# Designing a nanobody against molybdopterin-guanine dinucleotide biosynthesis protein A

The target is molybdopterin-guanine dinucleotide biosynthesis protein A from Aliiglaciecola, possibly a single domain of it: MTVETLPLVSTLGVILAGGRSSRMGVDKSTLQLSGASFLEQAIKRFSELGISNYVISSNRIDGALTDRLPQIGPLGALDALMHRADRLVGVDSIVVVPIDMPLFPADGIKQLCEYGNEKQTSCYYQNHPMPFFIWLDACFAQILTKQIDAGILSVRALLEKLSAKELKYVNDQQRQNSFFNVNTPEQMQQIQSWLQN

The starting nanobody, numbered sequentially along its chain: QVQLVESGGGLVQPGGSLRLSCAASGFISSIRDTGWYRQAPGKQRELVARFVLAPLIYYADSVKGRFTISGDNAKNTVYLQMNSLKPEDTAVYYCNAEIVTRGPGRERLSYWGQGTQVTVSS

The two are predicted to dock like this:
Amino acid sequence: MTVETLPLVSTLGVILAGGRSSRMGVDKSTLQLSGASFLEQAIKRFSELGISNYVISSNRIDGALTDRLPQIGPLGALDALMHRADRLVGVDSIVVVPIDMPLFPADGIKQLCEYGNEKQTSCYYQNHPMPFFIWLDACFAQILTKQIDAGILSVRALLEKLSAKELKYVNDQQRQNSFFNVNTPEQMQQIQSWLQN
Amino acid sequence: QVQLVESGGGLVQPGGSLRLSCAASGFISSIRDTGWYRQAPGKQRELVARFVLAPLIYYADSVKGRFTISGDNAKNTVYLQMNSLKPEDTAVYYCNAEIVTRGPGRERLSYWGQGTQVTVSS
């Protein structure tokens, strides 16, 4: 019998890149800020954290993880992932980030992953169910299935059933807009205004 | 402090079947997942079949439809049923179990059995 100590891994990144903004008429994953698309920026944040194993969840991007079930929101990405055993070999946890929070910092993702992996528990920031971290176990798989079958589609409800821990998000001047979503041209202009100042 | 013992290997003709067993002992309640790997001469060890997150199971493409992993919790044993064996299935087959320790400085610990030889030849 042999025992190996492996490098501590194994958070799989999940980028929620689905959805077309009807108010903007474009695929949100292609929106540009500071010379890079929202999708490229999300990938870059994972690279900065050493998260090289990730999936892109989208029904429109070629090669992406595609929902199995229609119109079940972010839980659709989780459901689809739970049917891809090849992507889950050696994976202990996932961190789920949306592309429409382009100001959310890599350090915020890092804190979720460090806390969640150390405590072996799901977690998210107080009052903000996105982004979130899931510790993968049989309990999660069972709860996800039951929630989807019951038609309860909110991420907040999932996190509550998992008894996920709420983390305090440390705000300062530079981080007070971290959770801002971009879904309209006005919101896109708002971000551009903040970056000019 | 997990021990893994494989059995059931042997020589078999193409098209034949074998059933491998992996009995686990020690602190088995800490095992996060288990599976089967194989290593042919001159090749790298490869994943064959693995419980990923119950009831989710991974199979390598080369064995899908021919191999089935299963478990018997009462005996703390994992099985690999290998059907329709081909010469390219010839390898030493290893049982593996992994845990992730808790707390600061946590580690992924990977436990391996000694292996059992499977030879598919006419």

Every structure and outcome here is a computed prediction, not a laboratory measurement.

Trial 1. The binder replacements p.Ile57Leu, p.Gly103Ser and p.Leu109Ile together reduce predicted binding. Position 57 in CDR2 still only grazes target Ala85. In CDR3, position 103 loses a faint contact with target Glu118, and position 109 shifts from target Thr5 to Val3. No single replacement can be blamed, and the starting design remains the parent sequence.

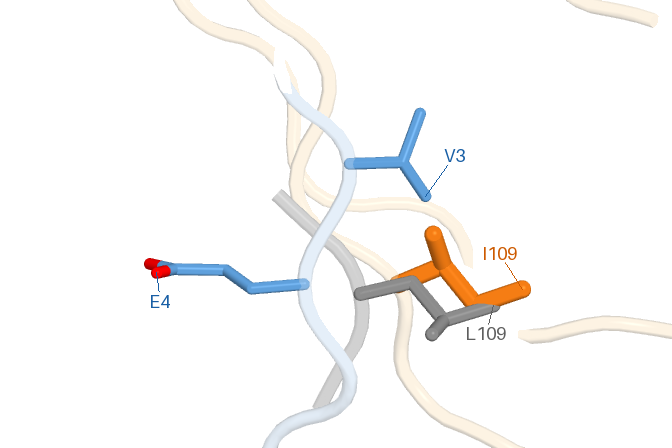
Position 109 of the binder in p.Leu109Ile near target Val3 and Glu4, with the old side chain gray, the new one orange and target residues blue. Throughout, dashed lines are the polar contacts of just the one model drawn; the discussion ignores those that don't recur across predictions.

Trial 2. Combining p.Arg108Tyr and p.Leu109Arg is predicted to destabilize the complex. Binder Arg108 forms a salt bridge with target Asp92 and hydrogen bonds to the backbone of Leu6 and Gly90. Uncharged tyrosine keeps none of these, a plausible cause, though binder Arg109 also holds target Thr5 more loosely than leucine does.

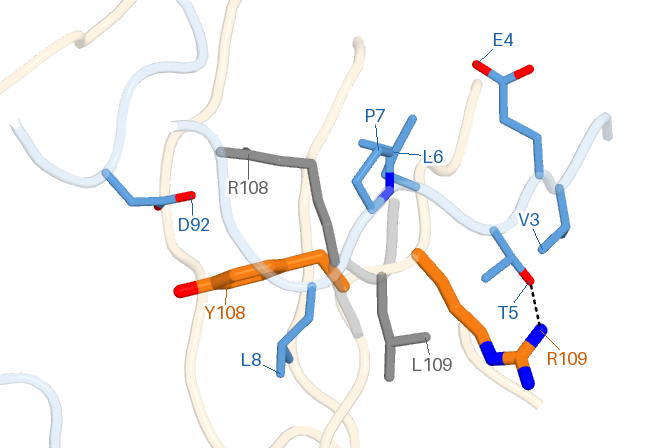
Replacements p.Arg108Tyr and p.Leu109Arg beside target Val3 through Leu8 and Asp92.

Trial 3. With p.Val52Leu and p.Leu109His, predicted binding is greatly reduced. In the parent sequence, Val52 of CDR2 rests against target Leu88 and Val89, and Leu109 against target Thr5. The variant cannot be placed reliably on the target, so contacts offer no explanation.

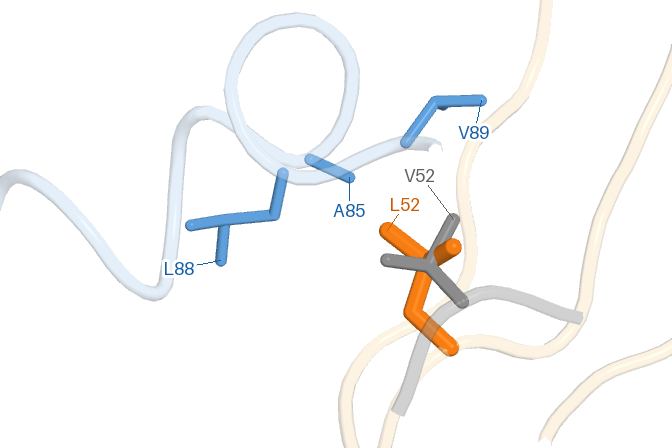
Replacement p.Val52Leu with target Ala85, Leu88 and Val89.

Trial 4. The set p.Ile57Pro, p.Pro104Gly and p.Gly105Pro is predicted to destabilize the complex severely. The original residues hardly meet the target, and the variant has no dependable binding position. Proline restricts the backbone while glycine frees it, so altered loop shapes may be responsible.

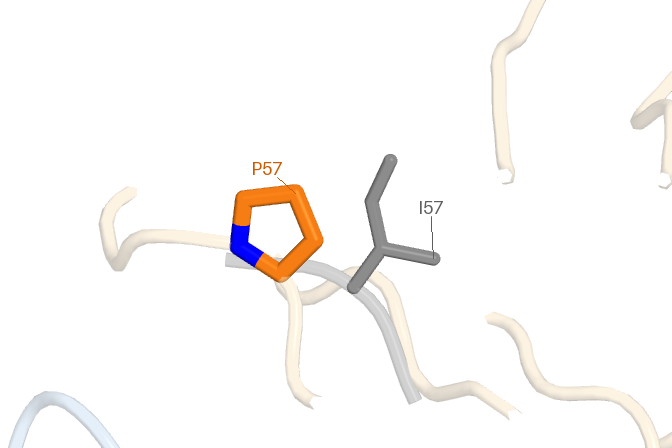
Replacement p.Ile57Pro, with no target residue close enough to draw.

Trial 5. After p.Val100Thr in CDR3, predicted binding is essentially unchanged. Valine brushes target Asp92, Gln120 and Trp135, whereas the similarly sized but polar threonine brushes Leu8. Binder Arg32 loses some contacts while Glu98 and Arg108 gain others, perhaps evening things out. Valine stays.

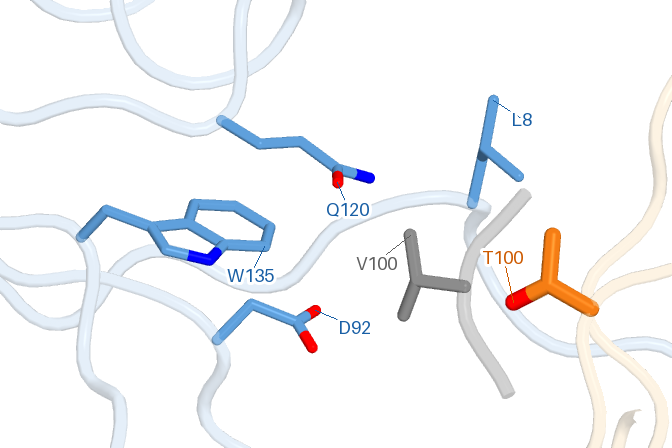
Replacement p.Val100Thr with target Leu8, Asp92, Gln120 and Trp135.

Trial 6. Together, p.Val52Leu, p.Pro55Gly and p.Glu107Arg improve predicted binding. The longer Leu52 adds Ala85 to its hydrophobic contacts with target Leu88 and Val89. Binder Gly55, which has the amide hydrogen that proline lacks, makes a backbone hydrogen bond with target Ala138, and neighboring Ala54 makes one with target Asp137. Position 107 trades contact with target Thr5 for a light touch on Leu8.

Credit cannot be divided, but leucine is evidently tolerated here, which casts suspicion on His109 in trial 3. All three replacements enter the parent sequence.

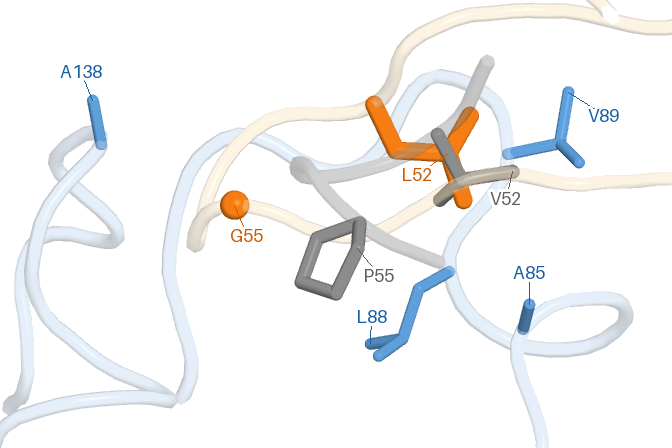
Replacements p.Val52Leu and p.Pro55Gly with target Ala85, Leu88, Val89 and Ala138.

Trial 7. On its own, p.Arg106Pro in CDR3 is predicted to stabilize the complex. Arginine contacts target Leu8 and forms a salt bridge with Glu118. Proline gives these up, but nestles against target Val9, Asn117 and Glu118, and its backbone hydrogen-bonds to that of Val9. Its rigid ring probably sets the loop in a shape that fits, and it is carried forward.

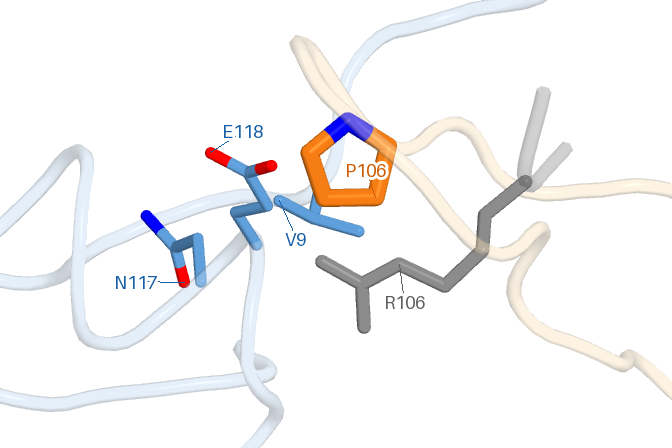
Replacement p.Arg106Pro with target Val9, Asn117 and Glu118.

Trial 8. Predicted binding is sharply reduced by p.Tyr58Asp, p.Arg108Ala and p.Leu109Met, and the variant's placement is uncertain. Binder Tyr58 had covered target Ala85, Asp86 and Val89, so an aspartate there could be repelled by Asp86. Alanine cannot maintain Arg108's salt bridge to target Asp92, and methionine replaces a leucine that lay against target Leu6. Any of these might contribute.

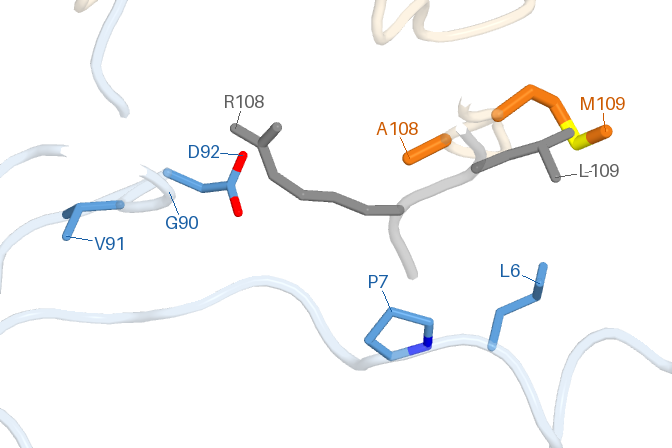
Replacements p.Arg108Ala and p.Leu109Met near target Leu6, Pro7 and Gly90 through Asp92.

Trial 9. The CDR2 replacement p.Ala54Trp is predicted to destabilize the complex. Alanine touches target Phe140 and makes backbone hydrogen bonds with Asp137 and Ala141. Tryptophan reaches target Met82, Leu88, Leu136 and Ala141, but those bonds disappear, as does the one from binder Gly55 to target Ala138. The bulky ring seems to gain hydrophobic contact at the expense of a close backbone fit.

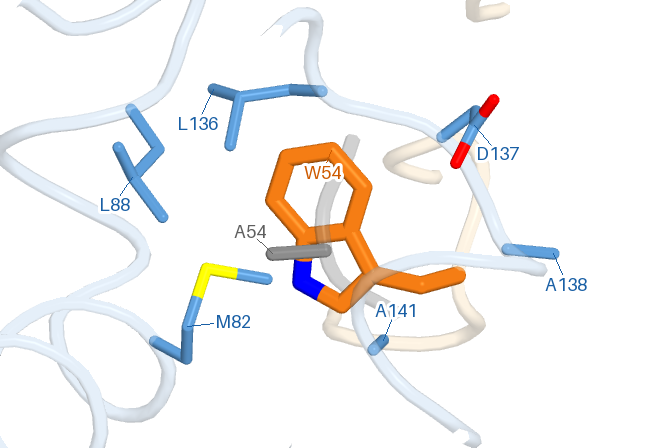
Replacement p.Ala54Trp with target Met82, Leu88, Leu136 through Ala138, and Ala141.

Trial 10. Pairing p.Leu53Pro with p.Ile99Thr improves predicted binding. Position 53 leaves target Asp92, stays against Leu136 and gains a backbone hydrogen bond with Ala138. Meanwhile, binder Gly55 loses its bond to Ala138, and Ala54 lets go of target Asp137 and Phe140. Proline may help by stiffening CDR2, but position 99 in CDR3, despite having no lasting target contact, could act indirectly. Both join the parent sequence.

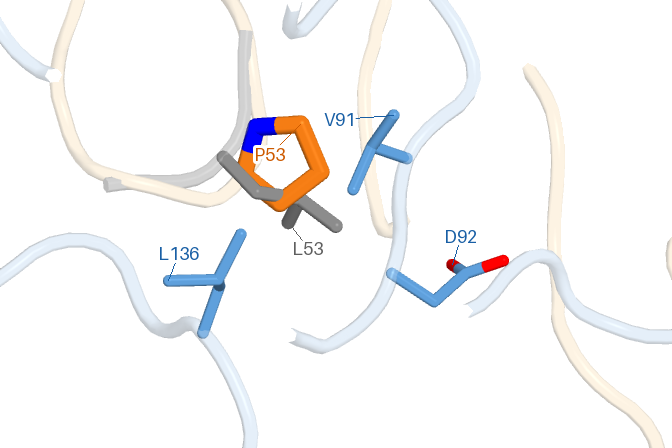
Replacement p.Leu53Pro with target Val91, Asp92 and Leu136.

Trial 11. With p.Leu52Phe, predicted binding is greatly reduced. Phenylalanine keeps target Ala85 and Val89 but loses Leu88, and binder Leu47 and Tyr58 both come away from Val89. The aromatic ring is probably too large for this hydrophobic cluster.

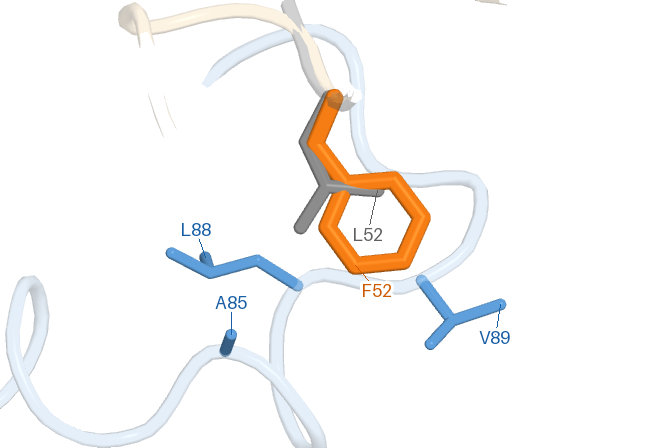
Replacement p.Leu52Phe with target Ala85, Leu88 and Val89.

Trial 12. The replacement p.Leu52Ile leaves predicted binding about the same. Isoleucine matches leucine in size and meets the same target residues, Ala85, Leu88 and Val89. Binder Pro53 loses its bond to target Ala138 while Ala54 regains one to Asp137, apparently an even exchange. Leucine is retained.

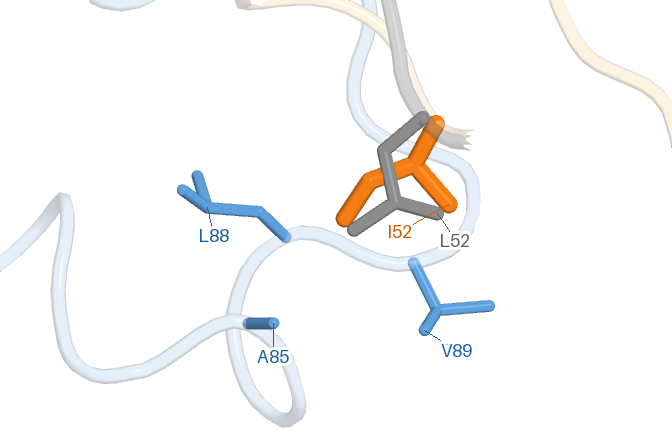
Replacement p.Leu52Ile with target Ala85, Leu88 and Val89.

Trial 13. Introducing p.Leu56Asp, p.Pro104Tyr and p.Arg108Asn is predicted to destabilize the complex strongly, and no trustworthy arrangement emerges. A charge replaces the binder leucine beside target Met82, a large ring replaces the proline against target Glu118, and target Asp92 loses Arg108 as a partner. Each is a possible liability, but none is isolated.

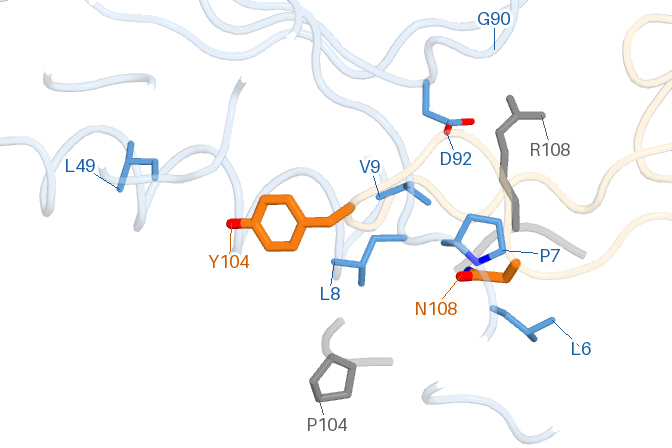
Replacements p.Arg108Asn and p.Pro104Tyr near target Leu6 through Val9, Leu49, Gly90 and Asp92.

Trial 14. The reversion p.Pro106Arg greatly reduces predicted binding. Arginine only skims target Leu8 and Glu118, and the backbone bond to Val9 is gone. The rest of CDR3 shifts too: binder Arg107 leaves target Pro7 and Leu8, and Arg108's backbone bond moves from Pro7 to Leu6. This supports the idea that proline aligns the whole stretch.

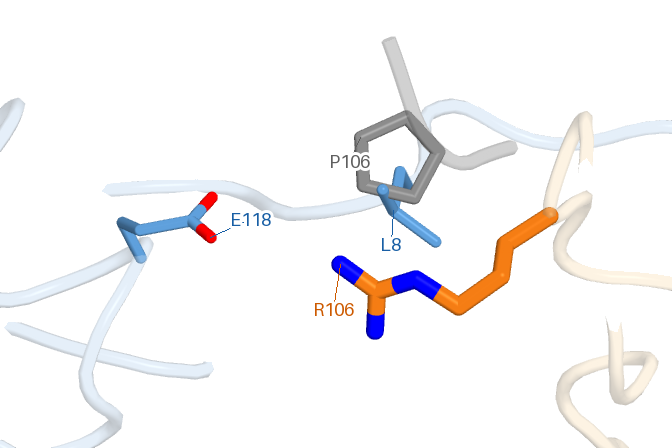
Replacement p.Pro106Arg with target Leu8 and Glu118.

Trial 15. Under p.Leu52Phe, p.Pro106Asp and p.Arg108Gly, predicted binding is heavily reduced, with no credible docked structure. Phe52 was already costly alone. Asp106 removes the proline and could put a negative charge beside target Glu118, while Gly108 has no side chain to pair with target Asp92.

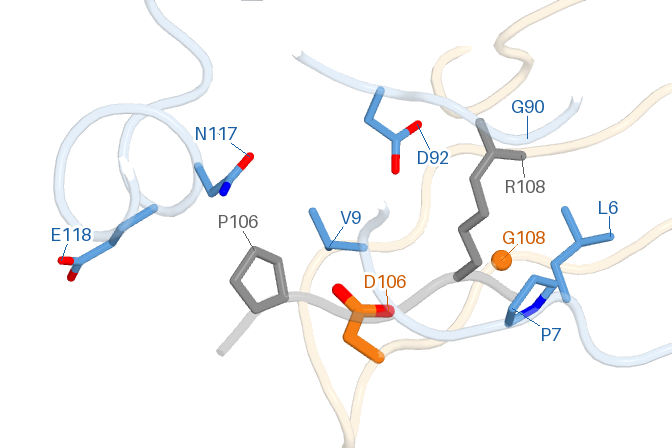
Replacements p.Arg108Gly and p.Pro106Asp near target Leu6, Pro7, Val9, Gly90, Asp92, Asn117 and Glu118.

The best design overall comes from trial 10 and carries p.Val52Leu, p.Leu53Pro, p.Pro55Gly, p.Ile99Thr, p.Arg106Pro and p.Glu107Arg. Its interface is modelled confidently, and its predicted binding is greatly improved over the start.

Its sequence is: QVQLVESGGGLVQPGGSLRLSCAASGFISSIRDTGWYRQAPGKQRELVARFLPAGLIYYADSVKGRFTISGDNAKNTVYLQMNSLKPEDTAVYYCNAETVTRGPGPRRLSYWGQGTQVTVSS

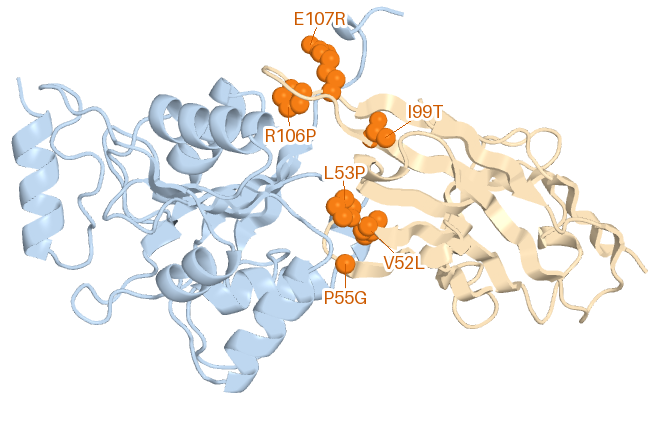
The final complex, with the target pale blue, the binder pale orange and side chains that differ from the start as orange spheres.

Against this target, the predictions favor hydrophobic cover for Met82, Ala85, Leu88 and Val89, supplied by binder Leu47, Leu52, Leu56 and Tyr58. Position 52 suits leucine or isoleucine. Next door, compact residues at binder positions 53 and 54 let the backbone hydrogen-bond to target Ala138 and Ala141.

In CDR3, the predictions favor proline at 106, against target Val9, Asn117 and Glu118. Binder Arg107 then hydrogen-bonds to the backbone of target Val3, Glu4 and Leu6, while Leu109 rests against Leu6. Target Asp92 pairs with the positive charges of binder Arg32 and Arg108. Every variant lacking Arg108 fares worse, although it is never replaced alone.

The predictions argue against large aromatic rings at 52 and 54 and against arginine at 106. More tentatively, they disfavor acidic residues at 56, 58 and 106.